User: Which surface of the target does this binder cover? The target is a PilZ domain-containing protein from Clostridia, possibly just one domain of it, and the design is a 73-residue minibinder.

Target: MFFNSKKTKAKKENEARLKRINNFEVRYVTTRDPNQYGESIIGKGCVINILNNQFIIQSDSNVIFTHSIESLQCSELMSQNGIILSYTDDKTGEYVEVIAYYKYHRK

Starting binder: NIVEAIFDFDSASEKERFISSLRENGVPFEILKEYKVRVILSFEGKEAFEKARDIFLKLFPGSFRHLALINSN

Backbone model:
Amino acid sequence: MFFNSKKTKAKKENEARLKRINNFEVRYVTTRDPNQYGESIIGKGCVINILNNQFIIQSDSNVIFTHSIESLQCSELMSQNGIILSYTDDKTGEYVEVIAYYKYHRK
Amino acid sequence: NIVEAIFDFDSASEKERFISSLRENGVPFEILKEYKVRVILSFEGKEAFEKARDIFLKLFPGSFRHLALINSN
């Protein structure tokens, strides 16, 4: 119970963080393998939408990234210009990570 | 009282420079996970993390080097 409530609080904070960036415009979506140099751009000019508990990044109807907000991990960059989004597929163990760079800072 | 953070680098040598600089400056940390161009570190307390953050930002002001928080209790 005690360790479960810490996990639940972190999950709620993670979901709240994701909801705060709903409808944000994204300049770049990149992917990075922490065992290789560099980033690869996989999407440009995207929008974040949360719909039916899915966190969706899409460009002109092309879905670049989608995953359930309930199991999507996020870590905001300390530069505040983007967010790291990740999950591990429960069945295959595949780790998926993308970085979304916001189009605008708060102005 | 534990802070966990992701540090991304442009090269393995930058990662090694950062870790060496933490040790040279007496910053206490634990390596939770190490990749070629990423390290995930654990710090006991906000002060240790803030020293590490300041060193990281001073050494690597570039746009492809990321610092992100995972957990701060």

Advisor: It covers two main patches. One is the target loop from R32 to Y37, met by binder residues 8, 9, 11 and 35 to 38, with binder R38 also forming a salt bridge to target E97. The other is the target strand and loop from S75 to M78, met by binder residues 66 to 69. All structures here, and all verdicts on whether binding rises, falls or holds, are computed rather than measured. Each trial is compared with the best design so far, called the template.

User: Is the P28K variant a stronger or weaker binder than the starting template?

Advisor: Neither; it is predicted to be about on par, so the template stays. Binder P28 lies in a loop with no lasting target contact, which may explain the indifference. The lysine variant cannot be placed reliably.

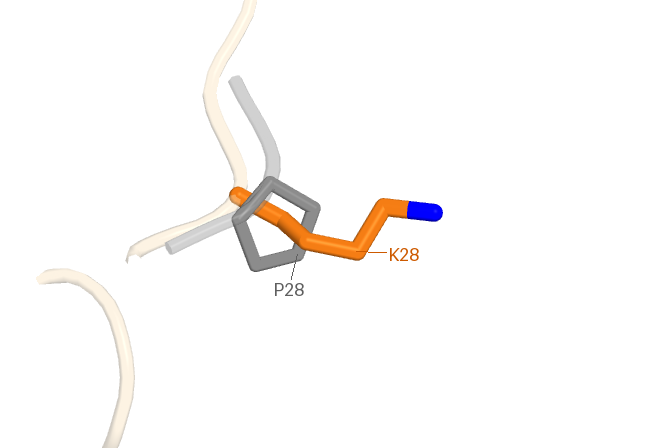
P28K, with the old side chain gray and the new one orange; target residues, blue in close-ups, are too distant to appear here. These views use one predicted model apiece and draw its polar contacts as dashes; the text follows the consensus of the predictions, so the two can differ.

User: Does A68N raise, lower or preserve binding?

Advisor: It lowers predicted binding and is not kept. Binder A68 sits in the fourth strand, its methyl group against target S75 and L77. The variant's pose is uncertain, but a larger, polar amide plausibly fits poorly beside that leucine.

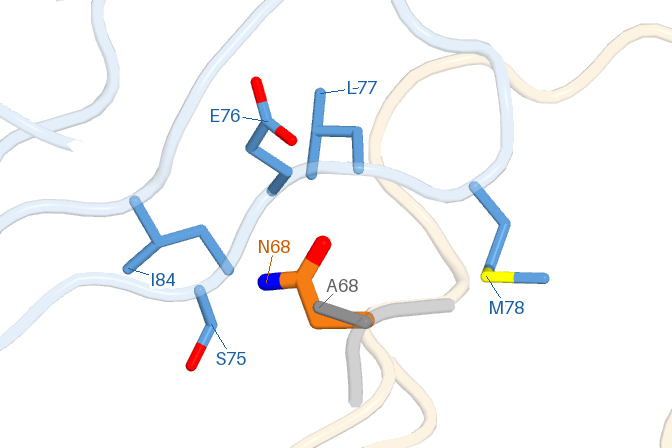
A68N laid onto the template's pose, near target S75, L77 and I84.

User: Would Y35I/A68L be a stronger or a weaker candidate?

Advisor: Weaker, the prediction suggests. Binder Y35, in a loop, rests against target P34 and N35, and isoleucine lacks its broad ring. Leucine at binder position 68 stays hydrophobic but may be too bulky beside target S75 and L77. With paired replacements and no dependable structure, neither can be singled out.

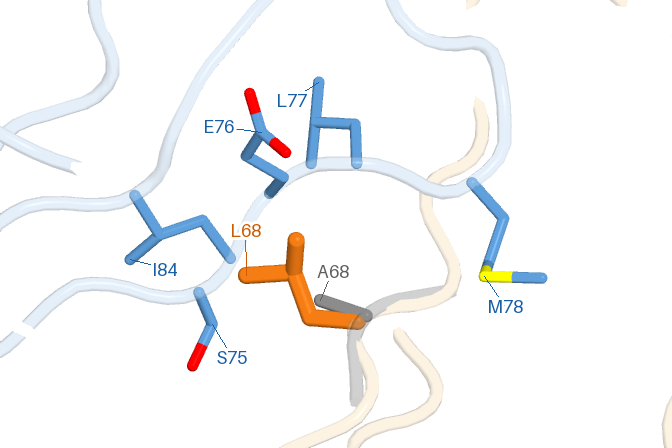
A68L superimposed on the template's pose, beside target S75, L77 and I84.

User: True or false: A12I/R38I would boost affinity.

Advisor: False; predicted affinity goes down. Binder A12, in the first helix, only grazes target Y37, whereas binder R38, in the third strand, lies against target P34 and pairs with E97. The new contacts are unresolved. Isoleucine cannot form that salt bridge, a likely cost, though A12I may contribute.

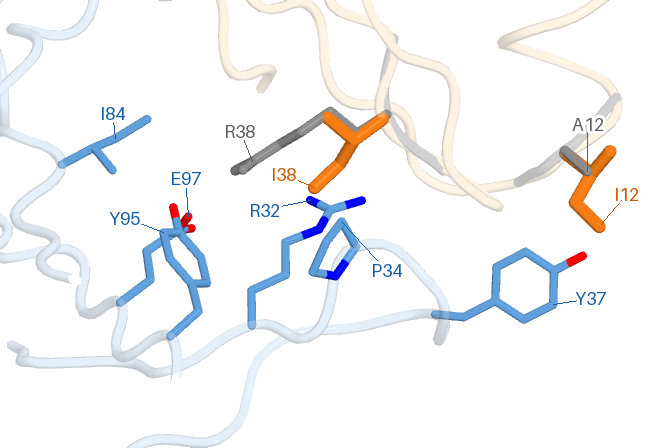
A12I/R38I laid onto the template's pose, with target P34, Y37 and E97.

User: How does I70Y change binding?

Advisor: It leaves computed binding about as is, and is not adopted. Binder I70, in the fourth strand, only brushes target S75. The tyrosine has no trustworthy placement, and nothing suggests that its ring finds a useful partner.

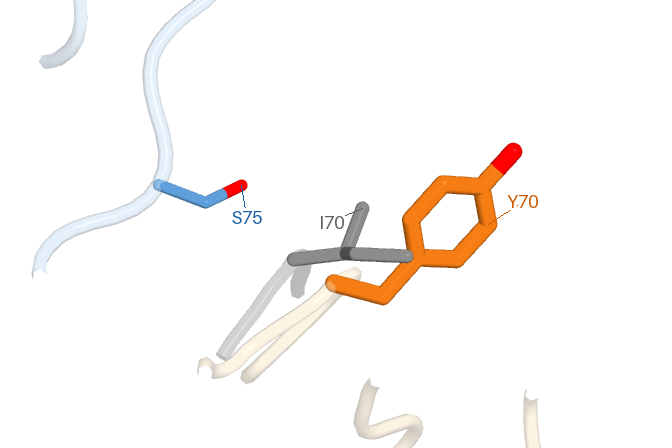
I70Y beside target S75.

User: Is the R38L variant stronger or weaker than the template?

Advisor: Weaker, by prediction. This trial isolates binder position 38. Although the variant's pose is unsettled, leucine could in principle offer target P34 a hydrophobic surface, but has no charge for target E97. That points to the arginine's reach and positive charge as useful features.

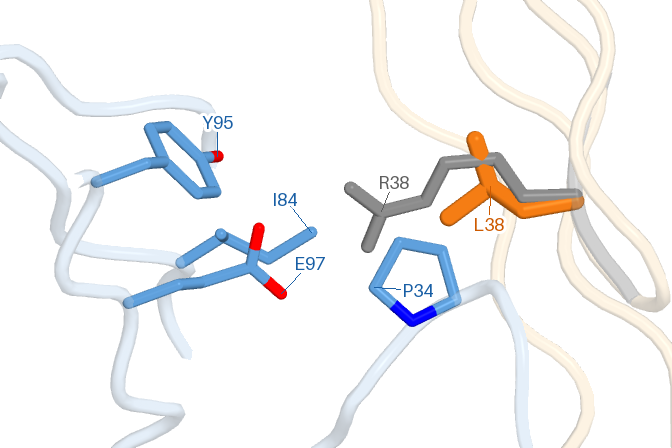
R38L overlaid on the template's pose, among target P34, I84, Y95 and E97.

User: Indicate whether F64K raises, lowers or preserves binding.

Advisor: It roughly preserves modelled binding, so the template is unchanged. Binder F64 is a loop residue without a consistent target partner, so removing the ring apparently costs little. Where the lysine would sit is unclear.

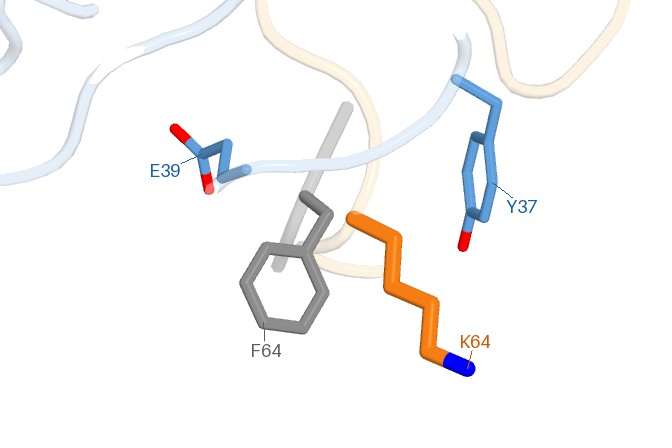
F64K with target Y37 and E39.

User: Would D8N/Y35L make a stronger or a weaker candidate?

Advisor: Weaker, it seems from the prediction. Binder D8, in the first strand, touches target R32, and asparagine removes a negative charge beside that arginine. Y35L takes away the ring lying against target P34 and N35. Either could matter, and no reliable pose helps separate them.

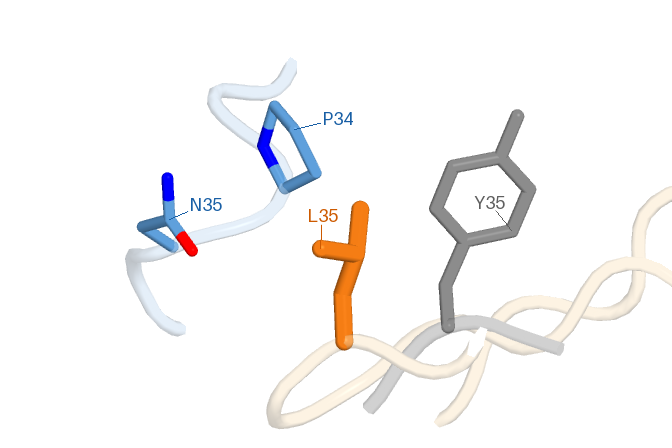
Y35L next to target P34 and N35.

User: True or false: D10R/F64E would boost affinity.

Advisor: True, predicted affinity goes up by a large margin, and this becomes the template. Binder D10, in a loop, only skims target R32 and Y37, while R10 settles against Y37. Binder E64 now lies against target M78 and S79 and makes backbone-to-backbone hydrogen bonds with them, where F64 had no stable contact.

Elsewhere, binder D8's contact with target R32 becomes a salt bridge, binder V37 gains contact with target N35 and Q36, and binder F9 loses its backbone hydrogen bond to R32. The interface appears to resettle, and neither replacement earns the credit alone.

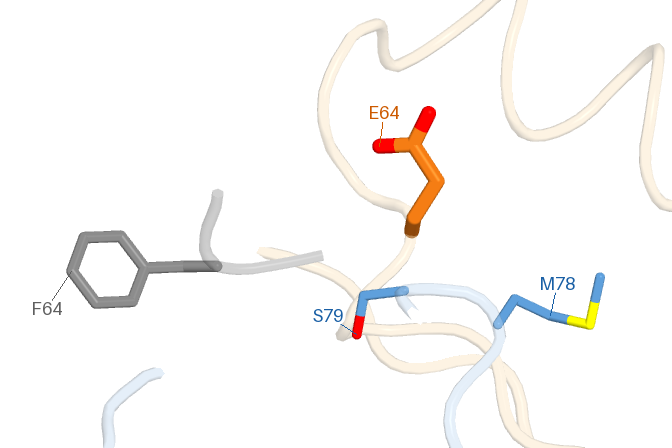
F64E with target M78 and S79, the old binder laid onto the new pose.

User: Briefly, what does H66K/N73Q do to binding?

Advisor: It sharply erodes predicted binding and is dropped. In this template, binder loop residue H66 lightly touches target R32 and Y37, and lysine retains only the faint R32 contact. The binder's terminal N73 grazes target A10 and Q73, while its replacement finds no steady partner. Binder N71 also loses its packing and backbone hydrogen bond with target C74. That loss, or a positive lysine near R32, may contribute.

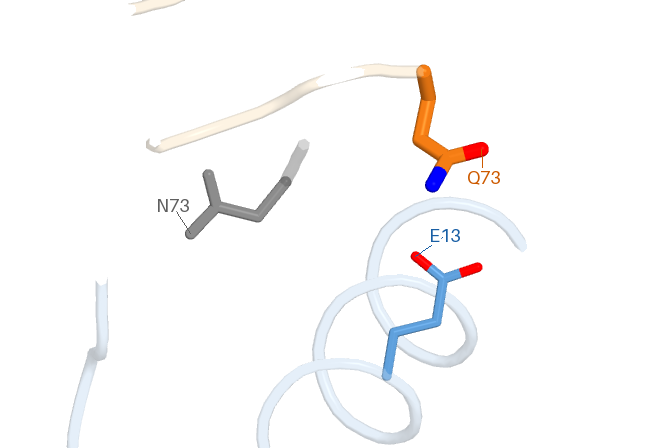
N73Q near target E13, the old binder laid onto the new pose.

User: Is L57F/N73Q a stronger or weaker binder than the template?

Advisor: Stronger, as modelled, and both replacements join the template. Binder L57, in the second helix, has no persistent contact, but F57 just reaches target M78, and binder R53 now leans on that methionine too. Binder Q73 hydrogen-bonds to target E13, perhaps helped by being longer than asparagine. Since N73Q also appears in the preceding, much poorer pair, it evidently does not guarantee a gain.

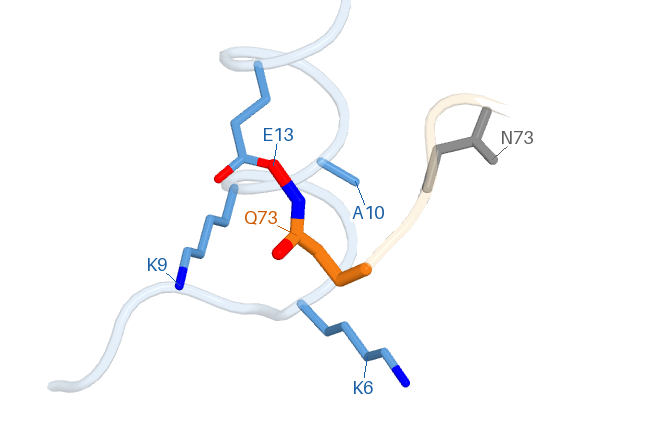
N73Q with target K6, K9, A10 and E13, the old binder laid onto the new pose.

User: Does R38Y raise, lower or preserve binding?

Advisor: It lowers expected binding greatly. Binder R38 still contacts target P34 and pairs with E97, despite lying near the like charge of target R32. Tyrosine would remove that repulsion but also the salt bridge, which seems to matter more. The variant has no well-defined pose to confirm this.

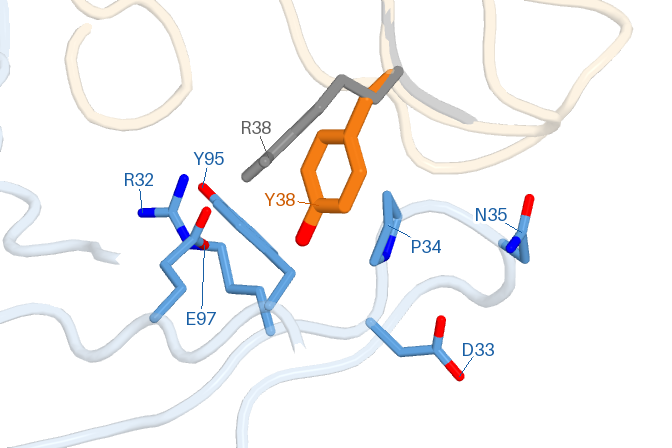
R38Y laid onto the template's pose, near target R32, P34 and E97.

User: Would E64Y/L69P be a stronger or a weaker candidate?

Advisor: Much weaker, according to the prediction. Binder E64's backbone hydrogen bonds to target M78 and S79 disappear, leaving tyrosine just brushing S79. In the binder's fourth strand, P69 keeps L69's contact with target M78 but loses its backbone bond to E76, and binder N71 loses its own to target C74. Proline has no amide hydrogen to donate and may disrupt strand pairing, though its share of the loss is not isolated.

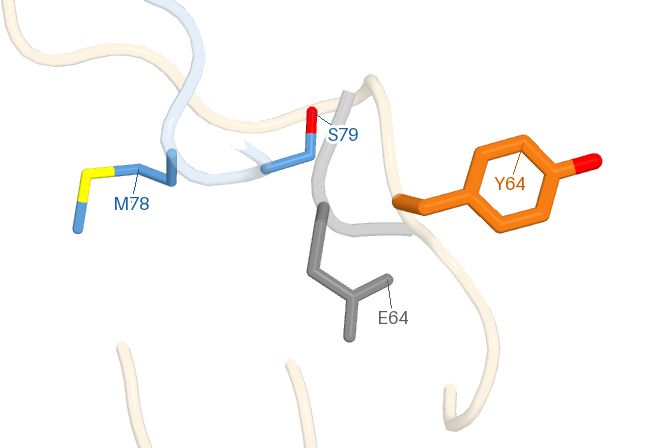
E64Y beside target M78 and S79.

User: True or false: R38Y/E64I would boost affinity.

Advisor: False; computed affinity falls steeply. The binder gives up its salt bridge to target E97 and alters the loop residue bonded to target M78 and S79. No credible pose emerges. R38Y alone already gives a large drop, so this says little about isoleucine.

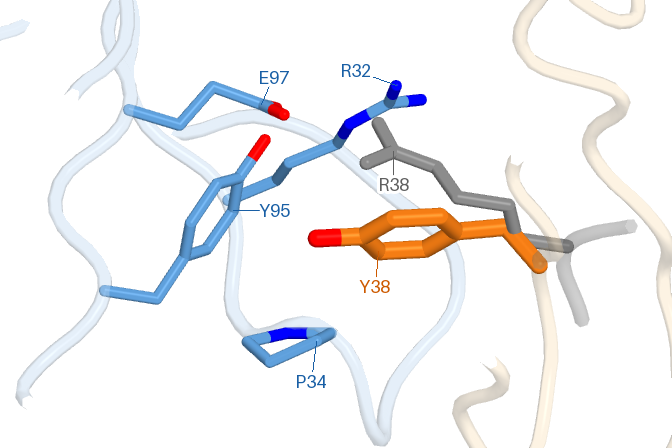
R38Y with target R32, P34, Y95 and E97.

User: Explain how K36E changes binding.

Advisor: Predicted binding stays about level, and the template keeps K36. Either residue in this binder loop touches target N35 and makes a backbone hydrogen bond to it, which may be why charge reversal is tolerated. E36 adds a backbone bond with target P34, and binder N71 trades a hydrogen bond to target N14 for one to E76, with no clear net benefit.

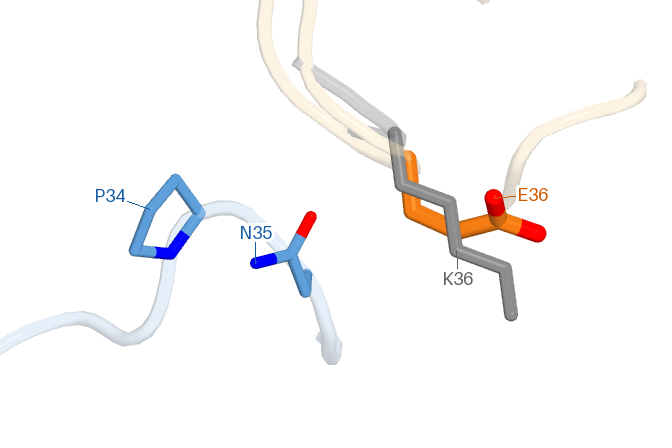
K36E alongside target P34 and N35.

User: Is the R38F/E64T variant stronger or weaker than the template?

Advisor: Far weaker, in the prediction. Phenylalanine cannot replace the arginine's pairing with target E97, and beta-branched threonine might reshape the binder loop that meets target M78 and S79. Both are inferences, as the variant cannot be positioned with confidence.

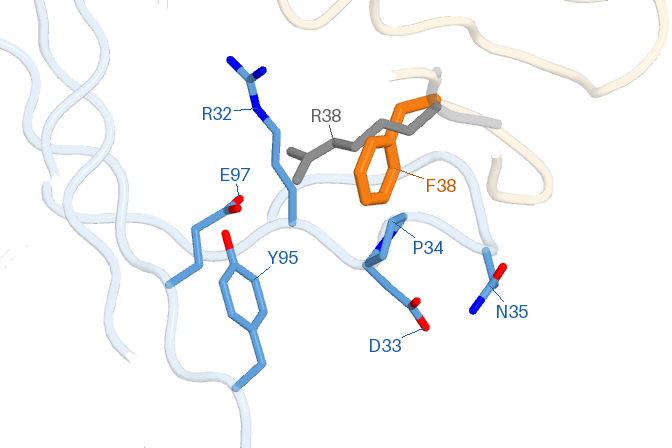
R38F superimposed on the template's pose, near target R32, P34 and E97.

User: Indicate whether I70L/Q73F raises, lowers or preserves binding.

Advisor: It lowers modelled binding substantially. Binder I70 skims target C74 and S75, and leucine skims only S75. Binder F73 cannot make the glutamine's hydrogen bond to target E13 and merely grazes K6. Binder N71 also loses its hydrogen bonds to target N14 and C74, and binder R53 leaves target M78. Together, the replacements seem to loosen the binder's tail.

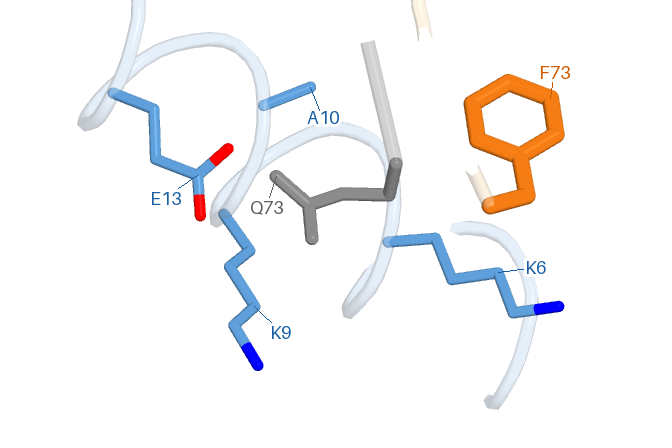
Q73F among target K6, K9, A10 and E13.

User: Would Y35P be a stronger or a weaker candidate?

Advisor: Much weaker, it appears from the calculation. Binder Y35 rests on target P34 in the template. Proline removes the aromatic ring and constrains the backbone beside binder K36, which hydrogen-bonds to target N35. Lost packing or a distorted loop could be responsible, but the variant's geometry is uncertain.

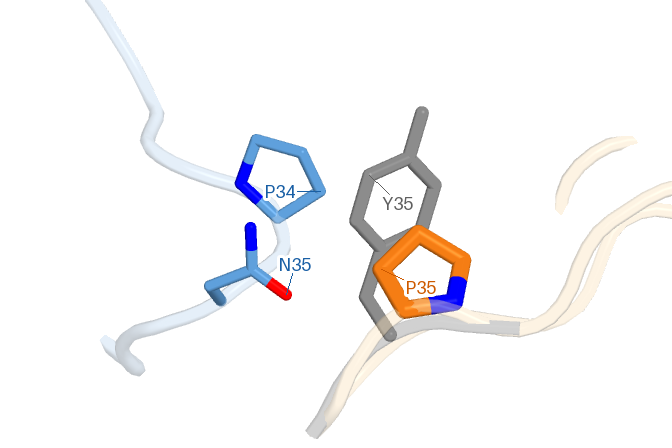
Y35P next to target P34 and N35.

User: True or false: R65D would boost affinity.

Advisor: True, predicted affinity goes up, and D65 enters the template. Binder R65, in a loop, forms a salt bridge with target E39 but sits near the positive target R32. Aspartate keeps the backbone hydrogen bond to R32, gives up the bridge, nestles against target L77 and hydrogen-bonds to S79 and N81. Relief from repulsion and the new contacts probably outweigh the lost pairing.

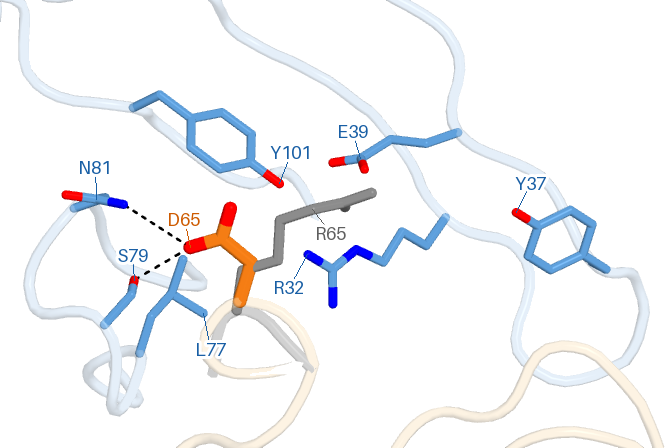
R65D with target R32, E39, L77, S79 and N81.

User: Which design ranks highest overall?

Advisor: The one carrying D10R/L57F/F64E/R65D/N73Q. It is predicted to bind far better than the start, and its interface is modelled with confidence.

Final binder: NIVEAIFDFRSASEKERFISSLRENGVPFEILKEYKVRVILSFEGKEAFEKARDIFFKLFPGSEDHLALINSQ

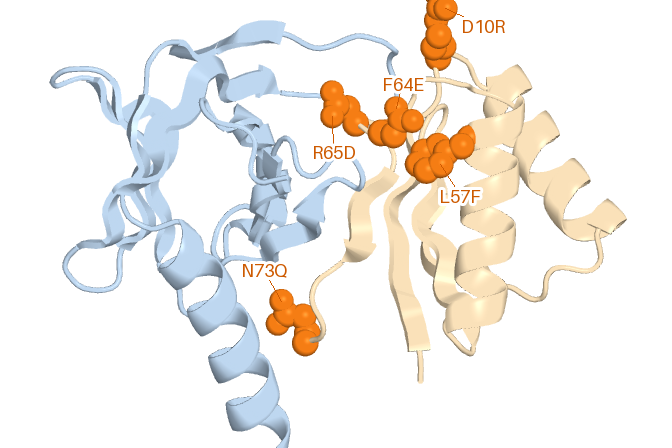
The whole final complex, with the target pale blue, the binder pale orange and side chains that differ from the start as orange spheres.

User: What does this target want from a binder?

Advisor: Around the target loop from R32 to Y37, the predictions favor arginine at binder position 38, reaching target E97, and tyrosine at 35, against target P34. Binder V37 adds a backbone bond, while D8 pairs with target R32 and R10 lies on target Y37, although those two side chains are varied only in pairs.

Along target C74 to N81, they favor backbone hydrogen bonding through binder E64, L67, L69 and N71, a small alanine at 68, and aspartate over arginine at 65. Binder F49, R53, L67 and L69 gather around target M78. Binder E64, F57 and Q73 belong to favored pairs, with their individual contributions unresolved.

The predictions argue against hydrophobic or aromatic replacements at binder position 38, larger residues at 68, and proline at 35 or, less certainly, 69. The single replacements tried at binder positions 28, 36 and 70 make little predicted difference.